Researcher: The target is a thioredoxin-like negative regulator of GroEL from Burkholderiales: MSAVLDLYCLCAEWCGTCREVRPTLEGLAAADAGLRLQWVDIEDEAERVGDLDIETFPTLLLAQGEQVLFFGPSLPQEAALRQLVLRAQEGRALQGAEPQAQALLQRLRG

The starting binder is an antibody Fv, numbered sequentially along each chain: VH: DVQLQESGPGLVKPSQSLSLTCTVTGYSSTTFPLWNWIRQFPGNELEWMGYISYRGRTNYNPSLKSRISITRDTSKNQFFLQLNPVTTEDTATYYCARRPADIYDSYYWGQGTLVTVSA VL: DIKMTQSPSLMSASPGEKVTMTCSASSSIIIVYWYQQKPRSSPKPWIYLTSFLYSGVPARFSGSGSGTSYSLTISSMEAEDAATYYCQQSQNGTTTFGAGTKLEIK

Where do they meet?

Modeller: The heavy chain covers target W14 to T17 and a loop running from the acidic D51, D53 and E55 to F57 and P58. The light chain rests near target L75. Binder residues are labelled heavy or light; the rest are the target's. All structures and binding effects here are computed and await experimental confirmation.

Researcher: What follows from heavy R to Q at position 55, in CDR-H2, with heavy D to S at position 102, in CDR-H3?

Modeller: Predicted binding is reduced, so the starting design remains the parent. Heavy R55 hydrogen-bonds to the G50 and L52 backbone, while heavy D102 touches C15 and hydrogen-bonds to T17. The variant cannot be placed reliably, and this round cannot separate the replacements.

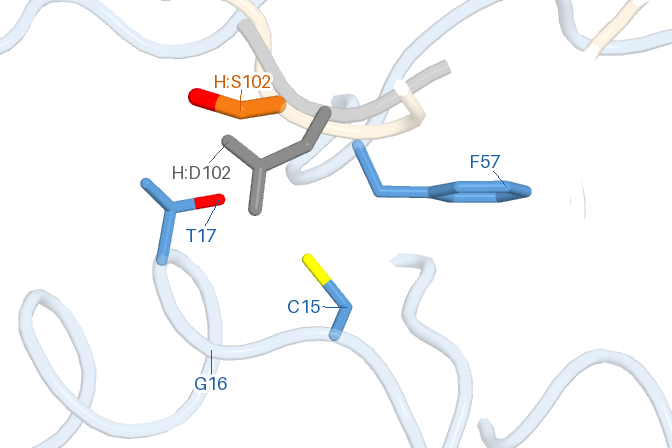
Heavy D to S at position 102 near target C15, G16, T17 and F57, with the old side chain gray, the new orange and target residues blue. Dashes in these pictures mark polar contacts in a single prediction; the text follows the consensus of the predictions, so the two can differ.

Researcher: And light G to N at position 93, in CDR-L3?

Modeller: Predicted binding is essentially unchanged, and the parent stays. Asparagine lies against E55, which glycine only grazes, and heavy CDR-H3 picks up W14 and P76. These contacts bring no evident benefit.

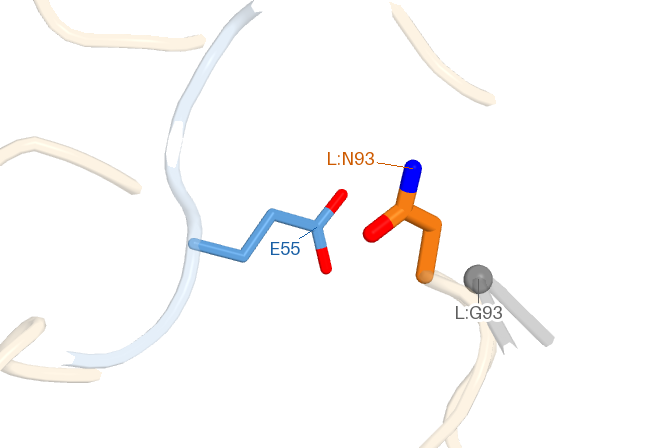
Light G to N at position 93 beside target E55.

Researcher: What about heavy R to L at position 99, in CDR-H3?

Modeller: That is predicted to destabilize the complex and is dropped. Arginine forms a salt bridge with E55 and a hydrogen bond to T56. Leucine can make neither, and the variant's placement is uncertain. I infer that E55 needs a countercharge here.

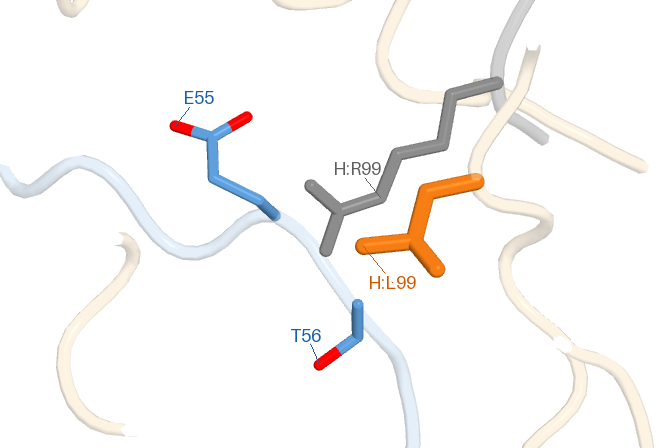
Heavy R to L at position 99 near target E55 and T56.

Researcher: How does heavy S to M at position 53, in CDR-H2, fare?

Modeller: Predicted binding is about level, so we keep serine. Methionine still touches D53 but loses the hydrogen bond. The binder shifts, gaining contact with W14 while losing the bond from heavy R55 to G50 and the salt bridge from heavy R57 to D51. The gains and losses may cancel.

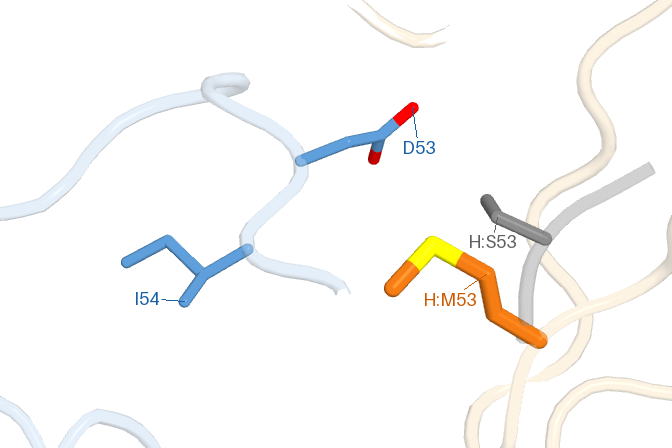
Heavy S to M at position 53 near target D53 and I54.

Researcher: Suppose we take heavy R to T at position 55 alone.

Modeller: Predicted binding is unchanged, as is the parent. Threonine trades arginine's backbone bonds to G50 and L52 for a hydrogen bond to D53, and light I30 loses F70. Arginine seems dispensable, which casts suspicion on position 102 in the opening round, although glutamine may behave differently from threonine.

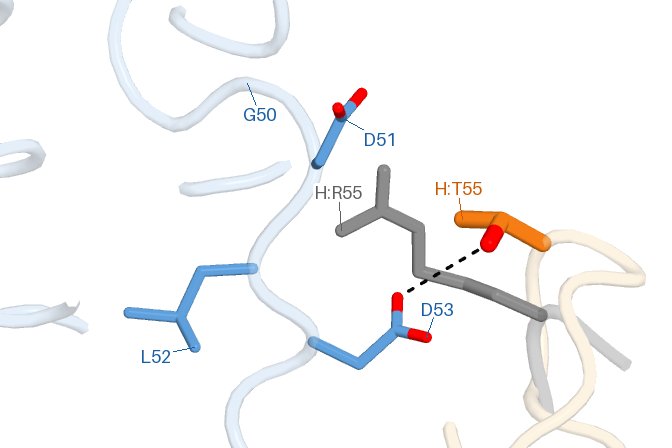
Heavy R to T at position 55 beside target G50 to D53.

Researcher: Then heavy D to F at position 102?

Modeller: Predicted binding is sharply reduced, and aspartate stays. No dependable arrangement emerges with phenylalanine. Aspartate bonds to both the backbone and side chain of T17, at the start of a helix, where exposed amide groups suit a small, negative acceptor. Losing that fit probably matters, and the ring may also crowd the site.

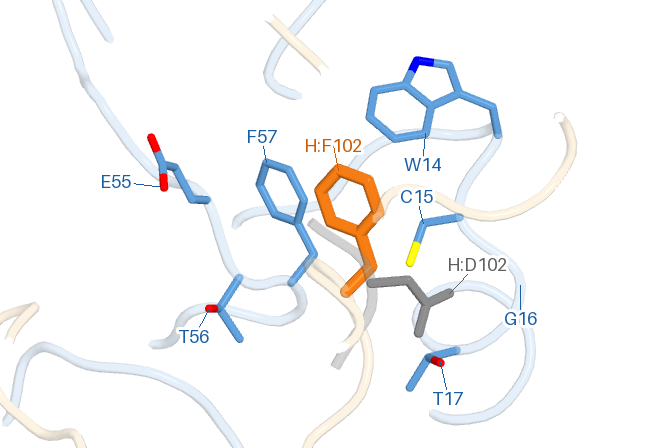
Heavy D to F at position 102 near target W14 to T17 and E55 to F57.

Researcher: What of heavy F to Y at position 32, in CDR-H1, with light N to R at position 92, in CDR-L3?

Modeller: The pair is predicted to stabilize the complex and gives the new parent. Tyrosine keeps phenylalanine's contact with W14 and also reaches F57. Light N92 has no lasting contact, whereas arginine brushes F71, Q95, G96 and E98. Broader aromatic packing or a positive charge near E98 could help, but neither replacement can be credited alone.

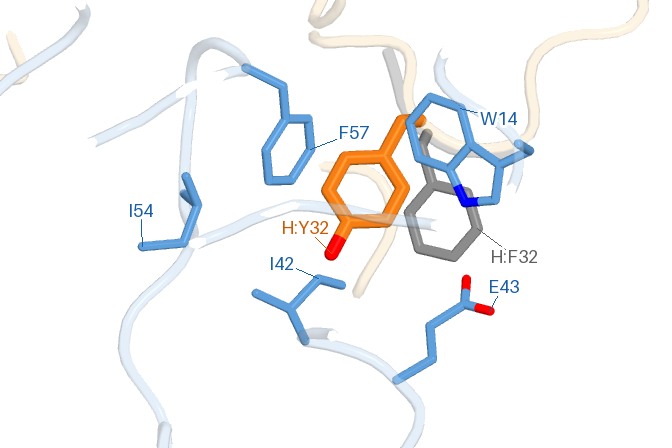
Heavy F to Y at position 32 near target W14, I42, E43, I54 and F57.

Researcher: Now heavy R to K at position 57, in CDR-H2, with heavy D to Q at position 102?

Modeller: These are predicted to destabilize the complex severely, leaving its geometry unresolved, and both are discarded. Heavy R57 bonds to the D51 backbone and pairs with D53; lysine keeps the charge but offers fewer hydrogen-bonding directions. Glutamine is longer than aspartate and neutral, so it may miss the G16 and T17 backbone. That fits the other replacements at heavy 102, though lysine's share is unknown.

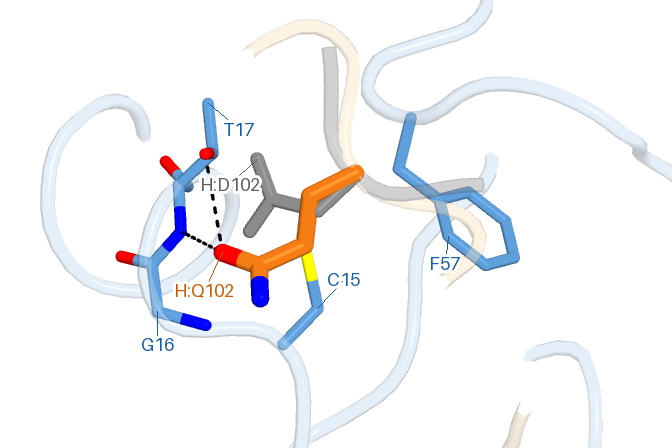
Heavy D to Q at position 102 near target C15, G16, T17 and F57.

Researcher: And heavy Y to R at position 104, in CDR-H3?

Modeller: Predicted binding is improved, and this becomes the parent. Tyrosine lies against T17 and P76 and bonds to Q77. Arginine instead hydrogen-bonds to T17 and forms a salt bridge with E20 on the same helix. Light L49 takes up P76, while light Q91 leaves P73. The new charge pair is the likeliest reason for the gain.

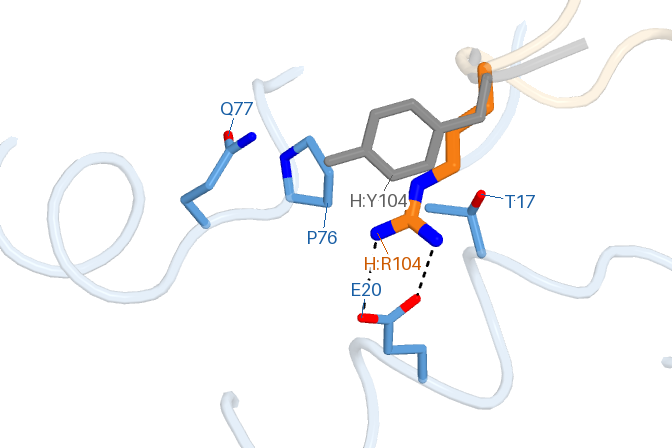
Heavy Y to R at position 104 near target T17, E20, P76 and Q77.

Researcher: How about heavy I to Y at position 103, in CDR-H3, with light F to M at position 52, in CDR-L2?

Modeller: Predicted binding is reduced, so neither is kept. Isoleucine nestles against T56, F57 and P58, pairing its backbone with that of F57. Tyrosine spreads further, to T17, S74 and P76, but the backbone pairing disappears, as does the bond from heavy R104 to T17. Methionine retains little of phenylalanine's contact with Q77. Either replacement could be responsible; touching more target residues is evidently not enough.

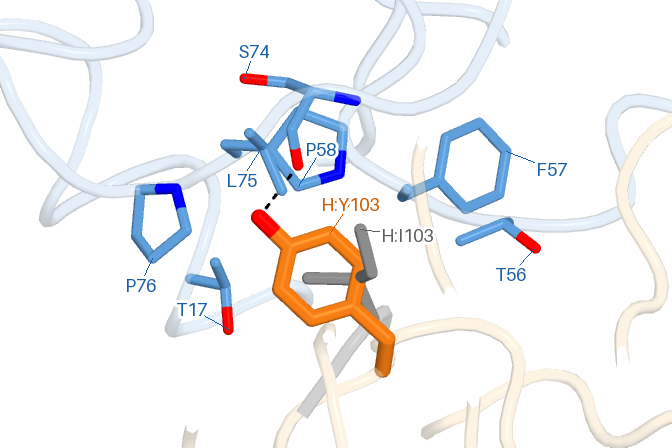
Heavy I to Y at position 103 near target T17, T56 to P58 and S74 to P76.

Researcher: What does heavy A to L at position 101, in CDR-H3, do?

Modeller: Predicted binding is greatly improved, and leucine joins the parent. It preserves alanine's contacts with W14 and F57, including the backbone bond, and extends to E55. Heavy N59 gains a hydrogen bond to E55, and heavy I103 reaches P76. The larger hydrophobic side chain probably fills space beside the aromatic rings, outweighing lost contacts with T56, G16 and Q77.

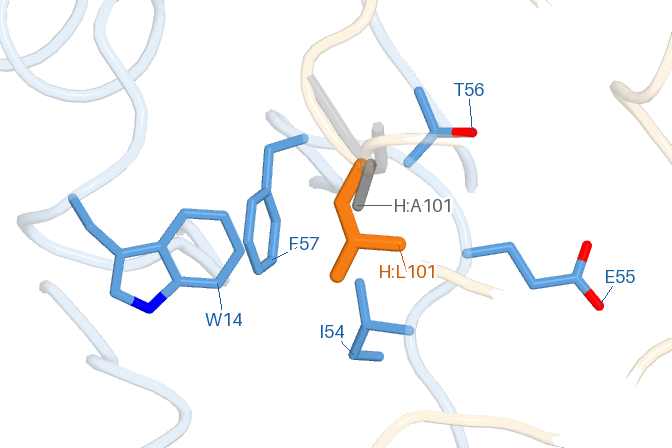
Heavy A to L at position 101 near target W14 and I54 to F57.

Researcher: And light I to A at position 30, in CDR-L1?

Modeller: There is no real change in predicted binding, and the parent stands. Isoleucine rests on S74, while alanine merely skims L75. This contact seems to contribute little.

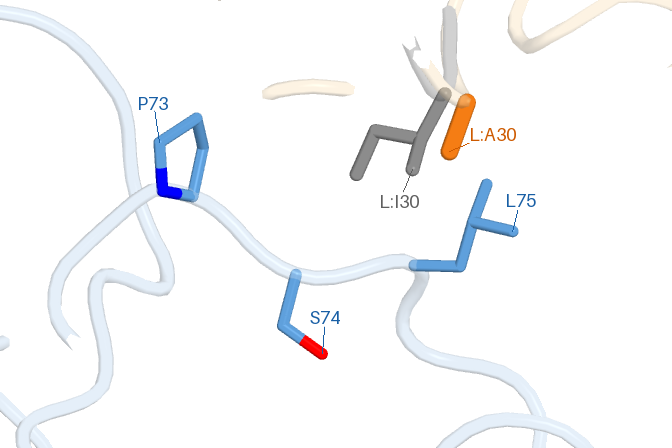
Light I to A at position 30 near target P73, S74 and L75.

Researcher: What about heavy L to F at position 34, in CDR-H1?

Modeller: It is predicted to destabilize the complex, so leucine stays. Phenylalanine widens the contact from E55 to include D53 and I54, and hydrogen bonds to E43 and T56 appear elsewhere. However, heavy N59 and heavy L101 both lose E55. The ring may disturb the fit around that glutamate.

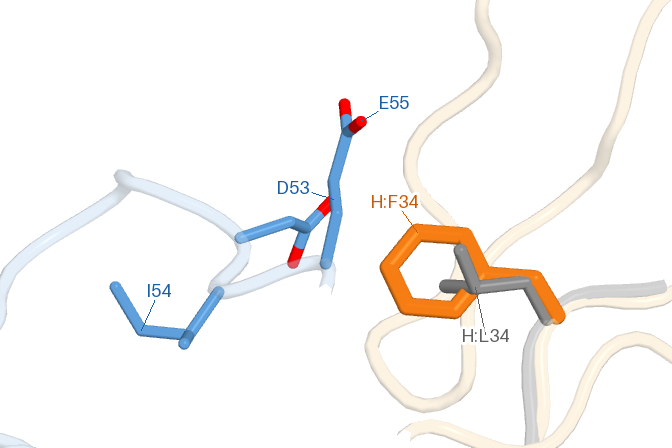
Heavy L to F at position 34 beside target D53, I54 and E55.

Researcher: And heavy Y to W at position 32?

Modeller: Predicted binding holds steady, and tyrosine is retained. In this parent it touches W14 and E43; tryptophan adds I42 and a hydrogen bond to E43. Either ring seems to serve, and the contacts don't explain why the additions bring no gain.

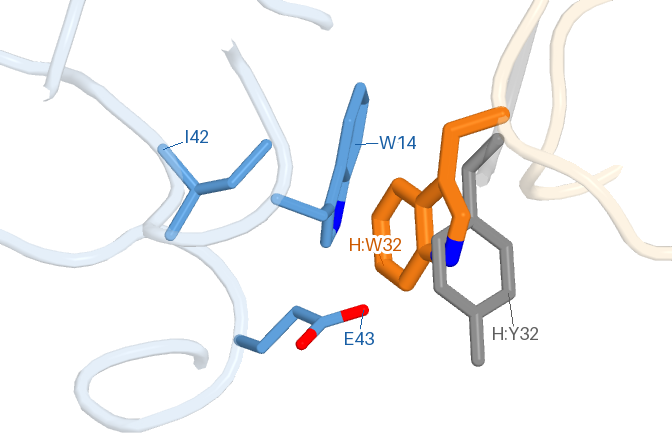
Heavy Y to W at position 32 near target W14, I42 and E43.

Researcher: What happens with light Y to A at position 54, in CDR-L2?

Modeller: Predicted binding is unchanged, and we keep the parent. Neither residue makes persistent contact with the target, so there is presumably little to lose.

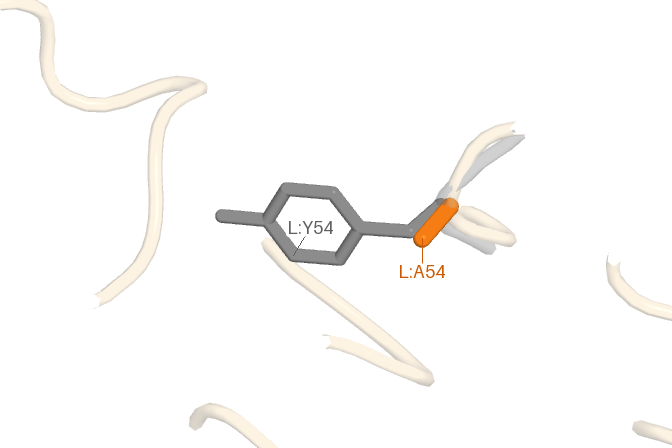
Light Y to A at position 54, with no target residue near enough to draw.

Researcher: And heavy L to F at position 34 together with light S to L at position 90, in CDR-L3?

Modeller: Predicted binding is reduced, and both are set aside. Light S90 has no regular partner, and leucine only grazes T56. Phenylalanine again spreads over D53 to E55, with a bond to E43 gained elsewhere, but heavy N59 loses E55 and heavy T31 loses W14. Its result alone suggests that it is the main cause here too.

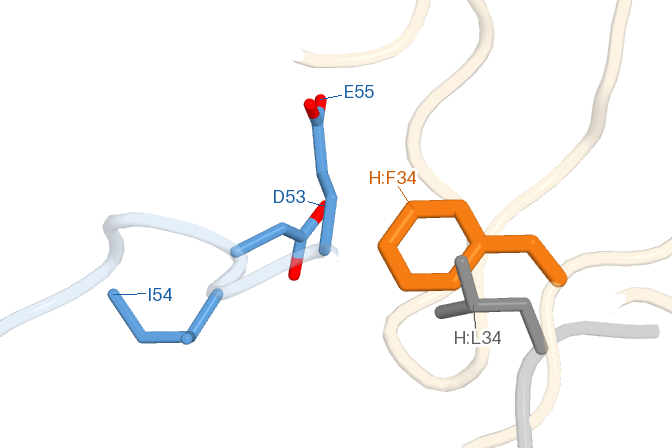
Heavy L to F at position 34 near target D53, I54 and E55.

Researcher: Which design comes out best overall?

Modeller: The one carrying heavy Y32, heavy L101, heavy R104 and light R92. Its predicted binding is greatly improved over the start, and its interface is modelled with confidence: VH: DVQLQESGPGLVKPSQSLSLTCTVTGYSSTTYPLWNWIRQFPGNELEWMGYISYRGRTNYNPSLKSRISITRDTSKNQFFLQLNPVTTEDTATYYCARRPLDIRDSYYWGQGTLVTVSA VL: DIKMTQSPSLMSASPGEKVTMTCSASSSIIIVYWYQQKPRSSPKPWIYLTSFLYSGVPARFSGSGSGTSYSLTISSMEAEDAATYYCQQSQRGTTTFGAGTKLEIK

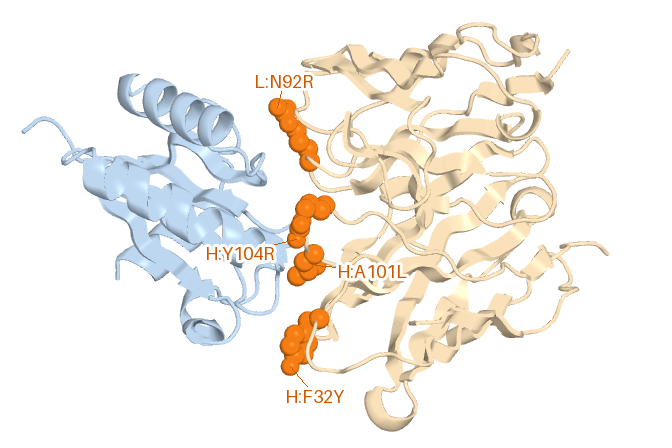
The whole final complex, target pale blue and binder pale orange, with side chains that differ from the start as orange spheres.

Researcher: So what does this target want from a binder?

Modeller: The predictions favor an interface led by CDR-H3: leucine at heavy 101 against W14 and F57, aspartate at heavy 102 bonding to T17, and arginine at heavy 104 reaching E20. They also support keeping arginine at heavy 99, by E55, and an aromatic ring at heavy 32, by W14. Heavy I103, with its backbone paired to F57, and heavy R57, beside D51 and D53, look worth preserving, though each is changed only alongside another replacement. Heavy 53 and 55 and light 30, 54 and 93 appear more forgiving. The predictions argue against losing the charge at heavy 99 or 102, or crowding E55 with a ring at heavy 34.